User: The target is an SCP-2 sterol transfer family protein from Micromonosporaceae.

Target sequence: MSEVTTRFFHSLGERAPELLPRRIHGTMRFDLQRGTEISYWFIAMRHGNMVVSQDQRDADCVVHVSEALFDRFTTGEANVISAMIRTECVLDGDIPLLMMFRRFFPAAPDAIDPRRMVRERQSR

Starting nanobody, numbered sequentially along the chain: DVQLVESGGGLVQPGGSLRLSCAASESIVSIWSMAWYRQGPGEQRELVAVIFSNGIINYADSVKGRFTISRDNAKNMVYLLMSNLRPEDTAVYYCNRHGHSPWGQGTQVTVSS

Structure prediction before any mutation:
């Protein structure tokens, strides 16, 4: 079990008041694969609260991904939408839940500011 | 509620073929990964094949090259084509949303001479 991954999931309850809209209700599960082993992280979201456990419970949205790639989501070195497009992870069920949950992942370390890109093109 | 109904099982001789069908009560086959599981006498339920929502397919090693999973999104159906059947393939076969409730009643496959 990755220490970075464990720290990420355990931090969600403290971060929910700032990032999770109160109207969002639902459950997510991340199935993190390492070789033949799968670790399950279950997240219940209700009334601005987020409760996390490590059980294989039914969820409205399930994300299947390698543990190594998930670690990179938690550090901002990889983007979950880009990974889904490249078929490096699988998303089952309620996609809007994942779209909201992306707020908890950090931005890429080398993210490009759109305003800077516009100015660079204009200064030619 | 989602209901899953398996069919197509039966008694077949070794080397024979069967095609299992799974009908879902709702339009879920295109947005969920779907799987076939089996449970033999006195055994734990085991994953046989999965077709992921993105179209990638995986098989258990014991059935690779002999079984083919497929789906028909328009009909909300999942299939398992089983070829070159062996006595050890004898089991109740279940169709499922990759481990999520509910589970259907299953369909019995018996491979015997």
């Amino acid at each position: 079990m990755s220490e970075v991954t464990t720290r990420f999931f355990h931090s969600l309850g403290e971060r929910a008041p700032e990032l999770l809209p109160r109207r969002i209700h639902g459950t997510m599960r991340f199935d993190l694969q390492r070789g033949t082993e799968i670790s399950y992280w279950f997240i219940a979201m209700r009334h601005g609260n987020m409760v996390v456990s490590q059980d294989q419970r039914d969820a409205d949205c399930v994300v299947h991904v390698s543990e190594a790639l998930f670690d990179r989501f938690t550090t901002g070195e990889a983007n979950v939408i880009s990974a889904m497009i490249r078929t490096e992870c699988v998303l089952d069920g309620d996609i809007p839940l994942l779209m909201m949950f992306r707020r908890f992942f950090p931005a890429a370390p080398d993210a490009i500011d759109p305003r800077r890109m516009v100015r660079e093109r204009q200064s030619r | 509620d989602v209901q899953l109904v398996e069919s197509g099982g039966g008694l077949v001789q070794p080397g024979g073929s069967l095609r299992l069908s799974c009908a879902a009560s709702e339009s879920i086959v295109s947005i969920w990964s779907m799987a076939w599981y089996r449970q033999g006498p006195g055994e734990q339920r085991e994953l046989v094949a999965v077709i992921f929502s993105n179209g990638i397919i995986n098989y258990a090693d014991s059935v690779k090259g002999r079984f083919t999973i497929s789906r028909d999104n328009a009909k909300n159906m999942v299939y398992l084509l089983m070829s070159n059947l062996r006595p050890e393939d004898t089991a109740v076969y279940y169709c499922n949303r990759h481990g999520h409730s509910p589970w259907g009643q299953g369909t019995q496959v018996t491979v015997s001479s």

Model: Every structure and binding effect here is a computational prediction, with no experimental measurement behind it.

User: In the first round, does the nanobody with Asn54Asp and Ser101Thr bind more tightly than the parent sequence?

Model: No, far less tightly, by prediction. In the parent, Asn54 in CDR2 grazes the target's Thr87, Cys89 and Val90, while Ser101 in CDR3 hydrogen-bonds to target Asp58. The variant has no reliable pose, so neither mutation can be singled out.

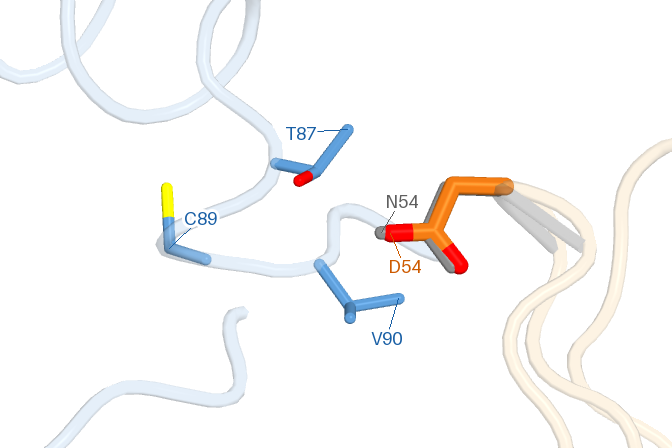
Asn54Asp on the parent's pose near target Thr87, Cys89 and Val90, with the old side chain gray, the new one orange and target residues blue. Dashes in these pictures mark polar contacts in a single prediction; the text goes by what most predictions agree on, which may be fewer bonds.

User: How would you describe the impact of Phe52Tyr?

Model: Negative, most likely. Phe52 in CDR2 rests against Val90 on a target strand. Tyrosine keeps that contact and adds target His64, so the contacts don't explain the decline. Its hydroxyl may be poorly accommodated.

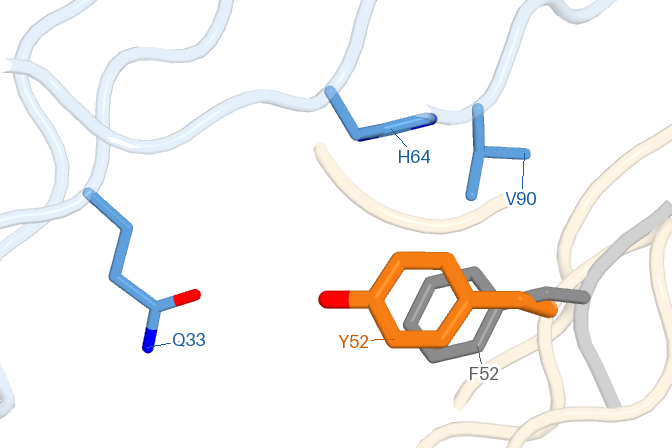
Phe52Tyr with target Gln33, His64 and Val90.

User: Would Trp32Phe with Ser101Thr bind any differently?

Model: Yes, much more weakly, the predictions say. Trp32 in CDR1 lies against the target's Asp60, Val62, Asp92 and Gly93, and Ser101 bonds to Asp58. Shrinking one and branching the other leaves no dependable pose, though their separate effects are unclear.

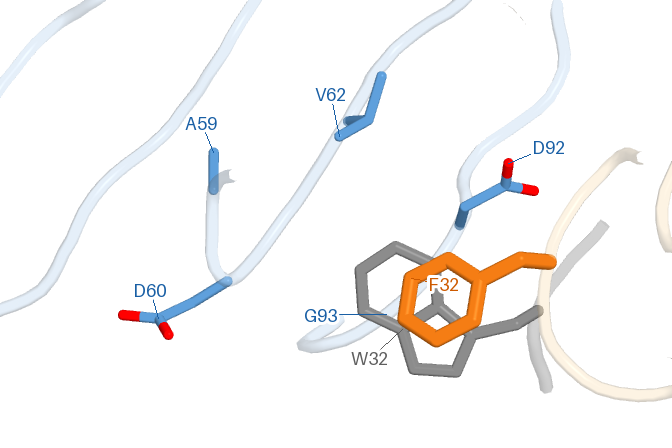
Trp32Phe with target Ala59, Asp60, Val62, Asp92 and Gly93.

User: Is binding enhanced by Ser101Arg?

Model: No, it is predicted to diminish. Arginine might seem a match for the target's Asp58, but it only brushes that residue and Gln56, giving up serine's hydrogen bonds. The nanobody's His100 also loses its bond to target Ala59. New contacts elsewhere with target His64 and Gln56 apparently don't compensate.

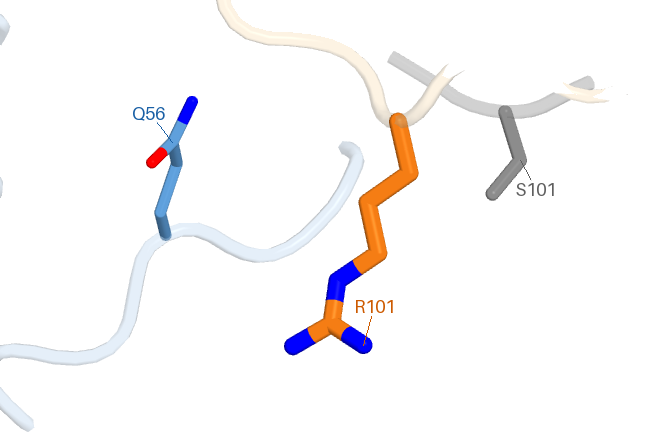
Ser101Arg near target Gln56, with the parent laid onto the new pose.

User: Summarise the consequence of His98Arg.

Model: Reduced binding is expected. His98 in CDR3 hardly reaches the target's His64, whereas arginine packs against it and forms a hydrogen bond. Those gains don't account for the result, but confining a flexible, charged side chain may be costly.

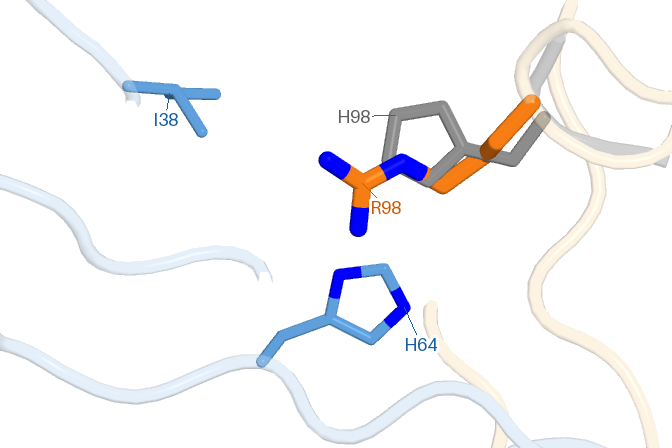
His98Arg with target Ile38 and His64.

User: Do His98Tyr and Ser101Thr together tighten binding?

Model: No, predicted binding is about as tight, so the starting parent stays. Tyr98 settles against target His64, and the nanobody's Gly99 gains backbone hydrogen bonds to target Arg29 and Gln56. Thr101 keeps only the backbone bond to Asp58. Gains and losses may cancel, and threonine evidently doesn't always disrupt the pose.

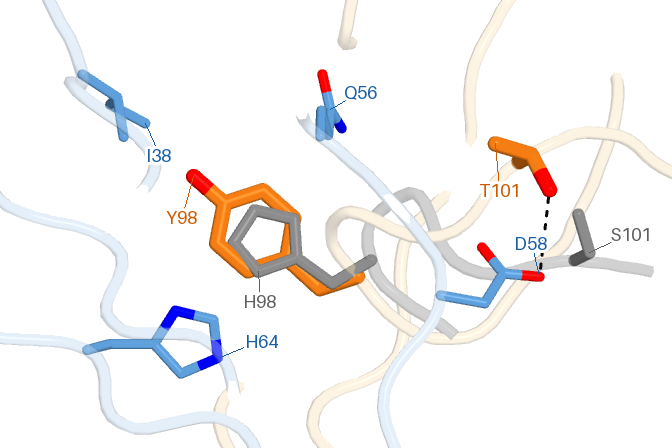
His98Tyr and Ser101Thr with target Ile38, Gln56, Asp58 and His64, the parent laid onto the new pose.

User: What impact does Phe52Met have?

Model: Negligible, most likely, and it isn't kept. Methionine preserves the packing on target Val90 and also reaches His64. Given the tyrosine result, this position seems to need nonpolar character more than a ring.

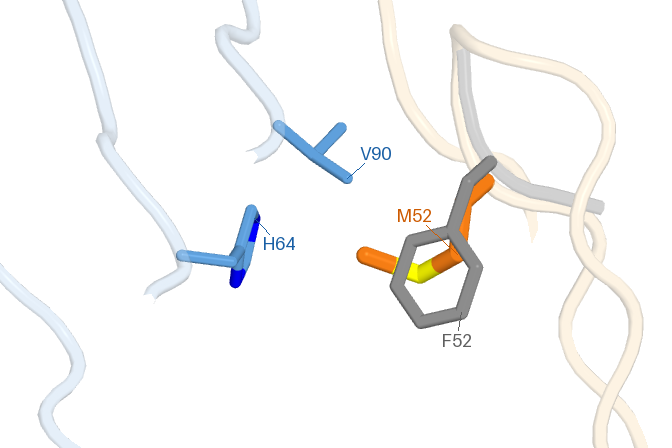
Phe52Met with target His64 and Val90.

User: Would Trp32Val with His100Glu change binding?

Model: Yes, it is predicted to be far weaker, with no trustworthy pose. Valine may be too small for the surface tryptophan covers. His100 in CDR3 packs against target Asp58 and bonds to Ala59's backbone, so glutamate could bring like charges together. Either could be responsible.

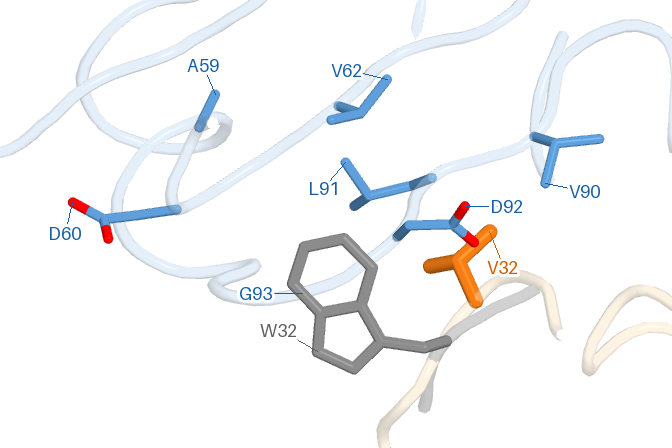
Trp32Val on the parent's pose, with target Asp60, Val62, Asp92 and Gly93.

User: Does Ser53Leu enhance binding?

Model: No, modelled binding falls sharply, and no convincing pose emerges. Ser53 in CDR2 hydrogen-bonds to the target's Asp92 and the backbone of Leu91. Leucine has no hydroxyl for those bonds and may also crowd the strand.

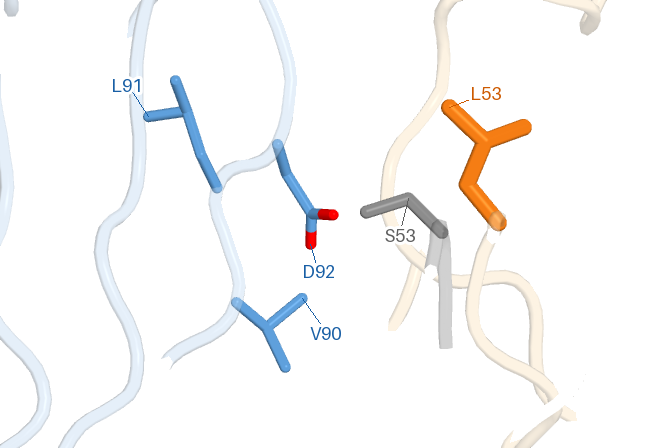
Ser53Leu on the parent's pose, with target Val90, Leu91 and Asp92.

User: Sum up the effect of His98Tyr with His100Ser.

Model: Enhanced binding is predicted, and this becomes the parent sequence. Tyr98 packs against target His64. Ser100 hydrogen-bonds to target Asp58, replacing histidine's packing there and its bond to Ala59. The nanobody's Ser101 releases Asp58, but its Arg97 gains a salt bridge to it, while Phe52 and Ile56 reach target His64 and Thr87 respectively. The smaller serine may let CDR3 resettle, although the credit belongs to the pair.

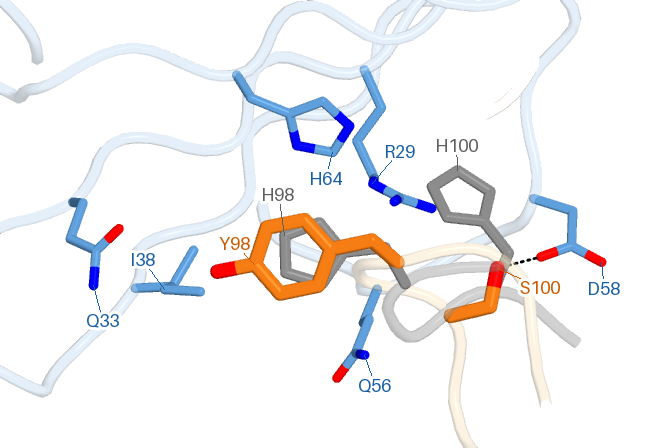
His98Tyr and His100Ser with target Arg29, Gln56, Asp58 and His64, the earlier parent laid onto the new pose.

User: Does Ser33Thr with Ser100Gly bind more tightly than this parent?

Model: No, far less tightly in the prediction. Thr33 in CDR1 retains serine's bonds to target Asp92, but the nanobody's Ser53 loses its bond to Leu91. Gly100 gives up the hydrogen bond to target Asp58. Tyr98 gains contacts with target Arg29 and Ile38, which apparently cannot offset losses in two loops.

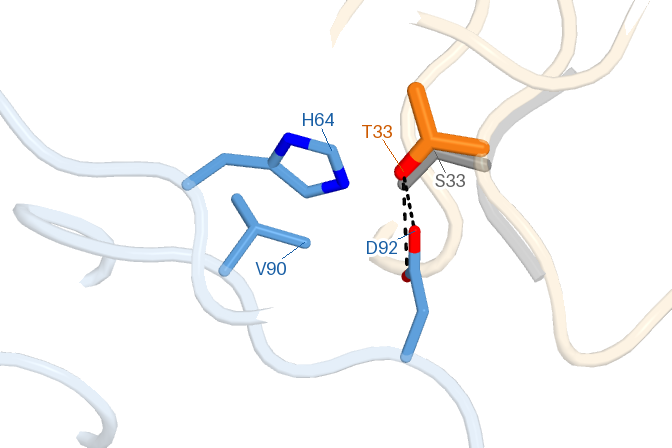
Ser33Thr with target His64, Val90 and Asp92.

User: How would you describe the impact of Trp32Asp with Ser53Phe?

Model: Strongly negative, most likely, with no credible pose. Aspartate would replace a large ring with negative charge beside the target's Asp60 and Asp92. Phenylalanine would remove the hydroxyl that holds Leu91 and Asp92. Both are plausible causes.

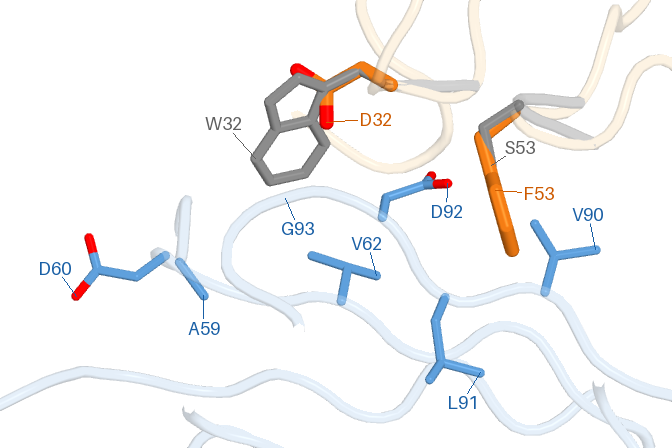
Trp32Asp and Ser53Phe on the parent's pose, with target Asp60, Val62, Leu91 and Asp92.

User: Would Ser101Val bind any differently?

Model: Yes, more strongly, by prediction, and it joins the parent sequence. Ser101 now only skims the target's Gln56, whereas valine packs against it, though the nanobody's Ile56 loses contact with target Thr87. With serine no longer bonding to Asp58, its hydroxyl is probably dispensable.

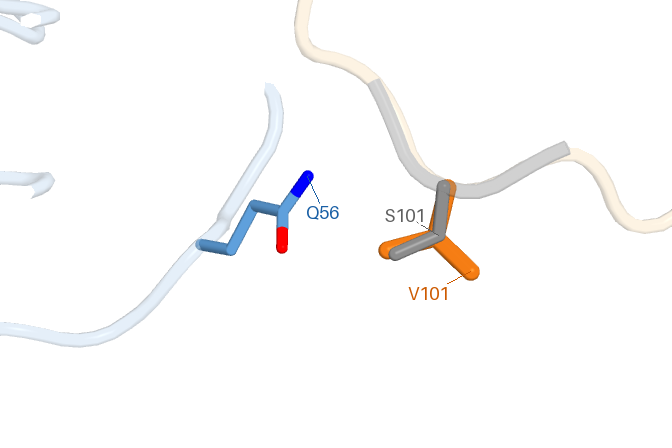
Ser101Val with target Gln56.

User: Is binding enhanced by Ser53Gly with Gly99Ala?

Model: No, computed binding is greatly diminished, and the pose is uncertain. Glycine removes the hydroxyl that bonds to target Leu91 and Asp92. Alanine adds a methyl where Gly99's backbone bonds to target Arg29 and Gln56. The two effects can't be separated.

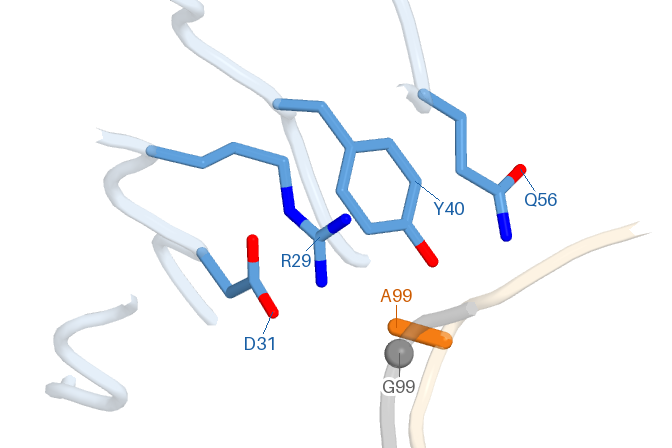
Gly99Ala with target Arg29, Asp31, Tyr40 and Gln56.

User: Summarise the consequence of Trp32Phe alone.

Model: Binding is predicted to improve, so it is carried forward. Phenylalanine keeps tryptophan's contacts with target Asp60, Asp92 and Gly93 but drops Val62. The nanobody's Arg97 now packs against Asp58 and bonds to Ala59's backbone, and Ser100 gains a bond to target Arg29. The smaller ring may let CDR3 seat better. This mutation fared badly alongside Ser101Thr in the starting sequence, so context seems to matter.

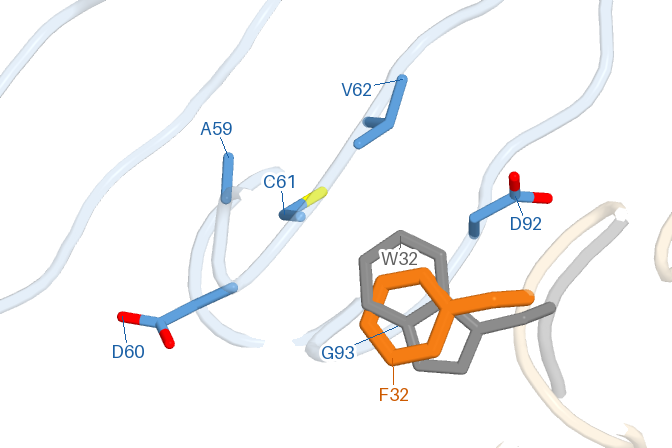
Trp32Phe with target Ala59, Asp60, Val62, Asp92 and Gly93.

User: Does Gly99Gln bind more tightly than the parent?

Model: No, it is modelled as weaker. Glutamine keeps the backbone bond to target Gln56, packs against Ile38 and Tyr40, and hydrogen-bonds to Tyr40. However, the nanobody's Phe32, Phe52 and Tyr98 lose contacts with target Asp60, His64 and Arg29 respectively. Fitting a side chain here may displace the wider interface.

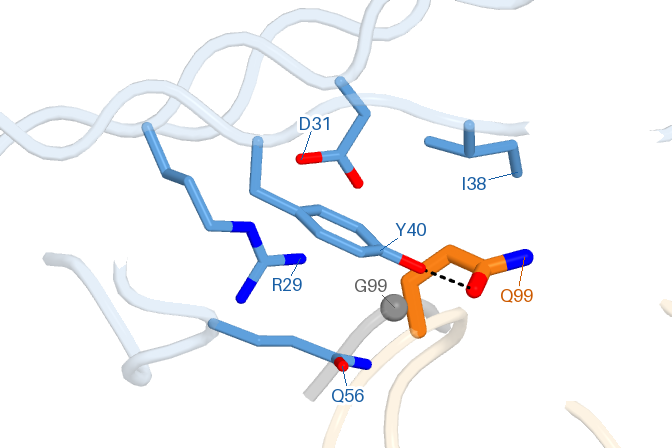
Gly99Gln with target Arg29, Asp31, Ile38, Tyr40 and Gln56.

User: Which design is best overall?

Model: The one carrying Trp32Phe, His98Tyr, His100Ser and Ser101Val. It is predicted to bind far better than the start, with a confidently modelled interface.

Final sequence: DVQLVESGGGLVQPGGSLRLSCAASESIVSIFSMAWYRQGPGEQRELVAVIFSNGIINYADSVKGRFTISRDNAKNMVYLLMSNLRPEDTAVYYCNRYGSVPWGQGTQVTVSS

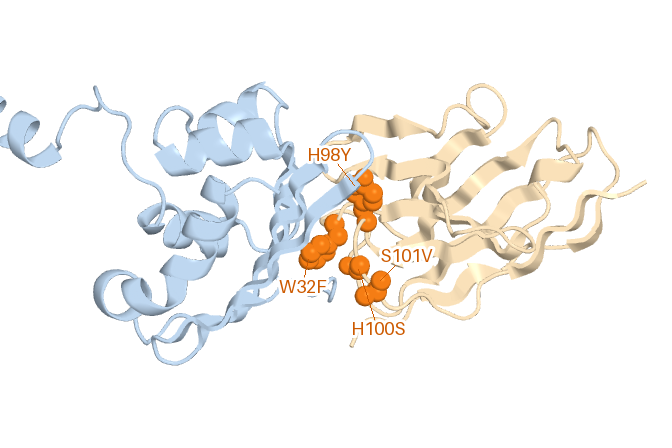
The final complex, with the target pale blue, the nanobody pale orange and side chains that differ from the start as orange spheres.

User: What does this target want from a binder?

Model: The predictions favor small hydroxyl side chains, Ser33 and Ser53, around the target's Asp92, with Ile31's backbone bonded to target Gly93. They favor an aromatic at nanobody position 32, phenylalanine in the final context, and a nonpolar residue at 52 against target Val90 and His64.

In CDR3, they favor Arg97 and Ser100 engaging target Asp58, Tyr98 against His64, and Gly99 and a compact Val101 beside Gln56.

They disfavor tyrosine at 52, arginine at 98 or 101, glutamine at 99 and replacing Ser53. Acidic residues near the target's aspartates also look risky, though these appear only in paired mutations. Extra contacts at one position count for little in these predictions when the surrounding hydrogen bonds and packing are lost.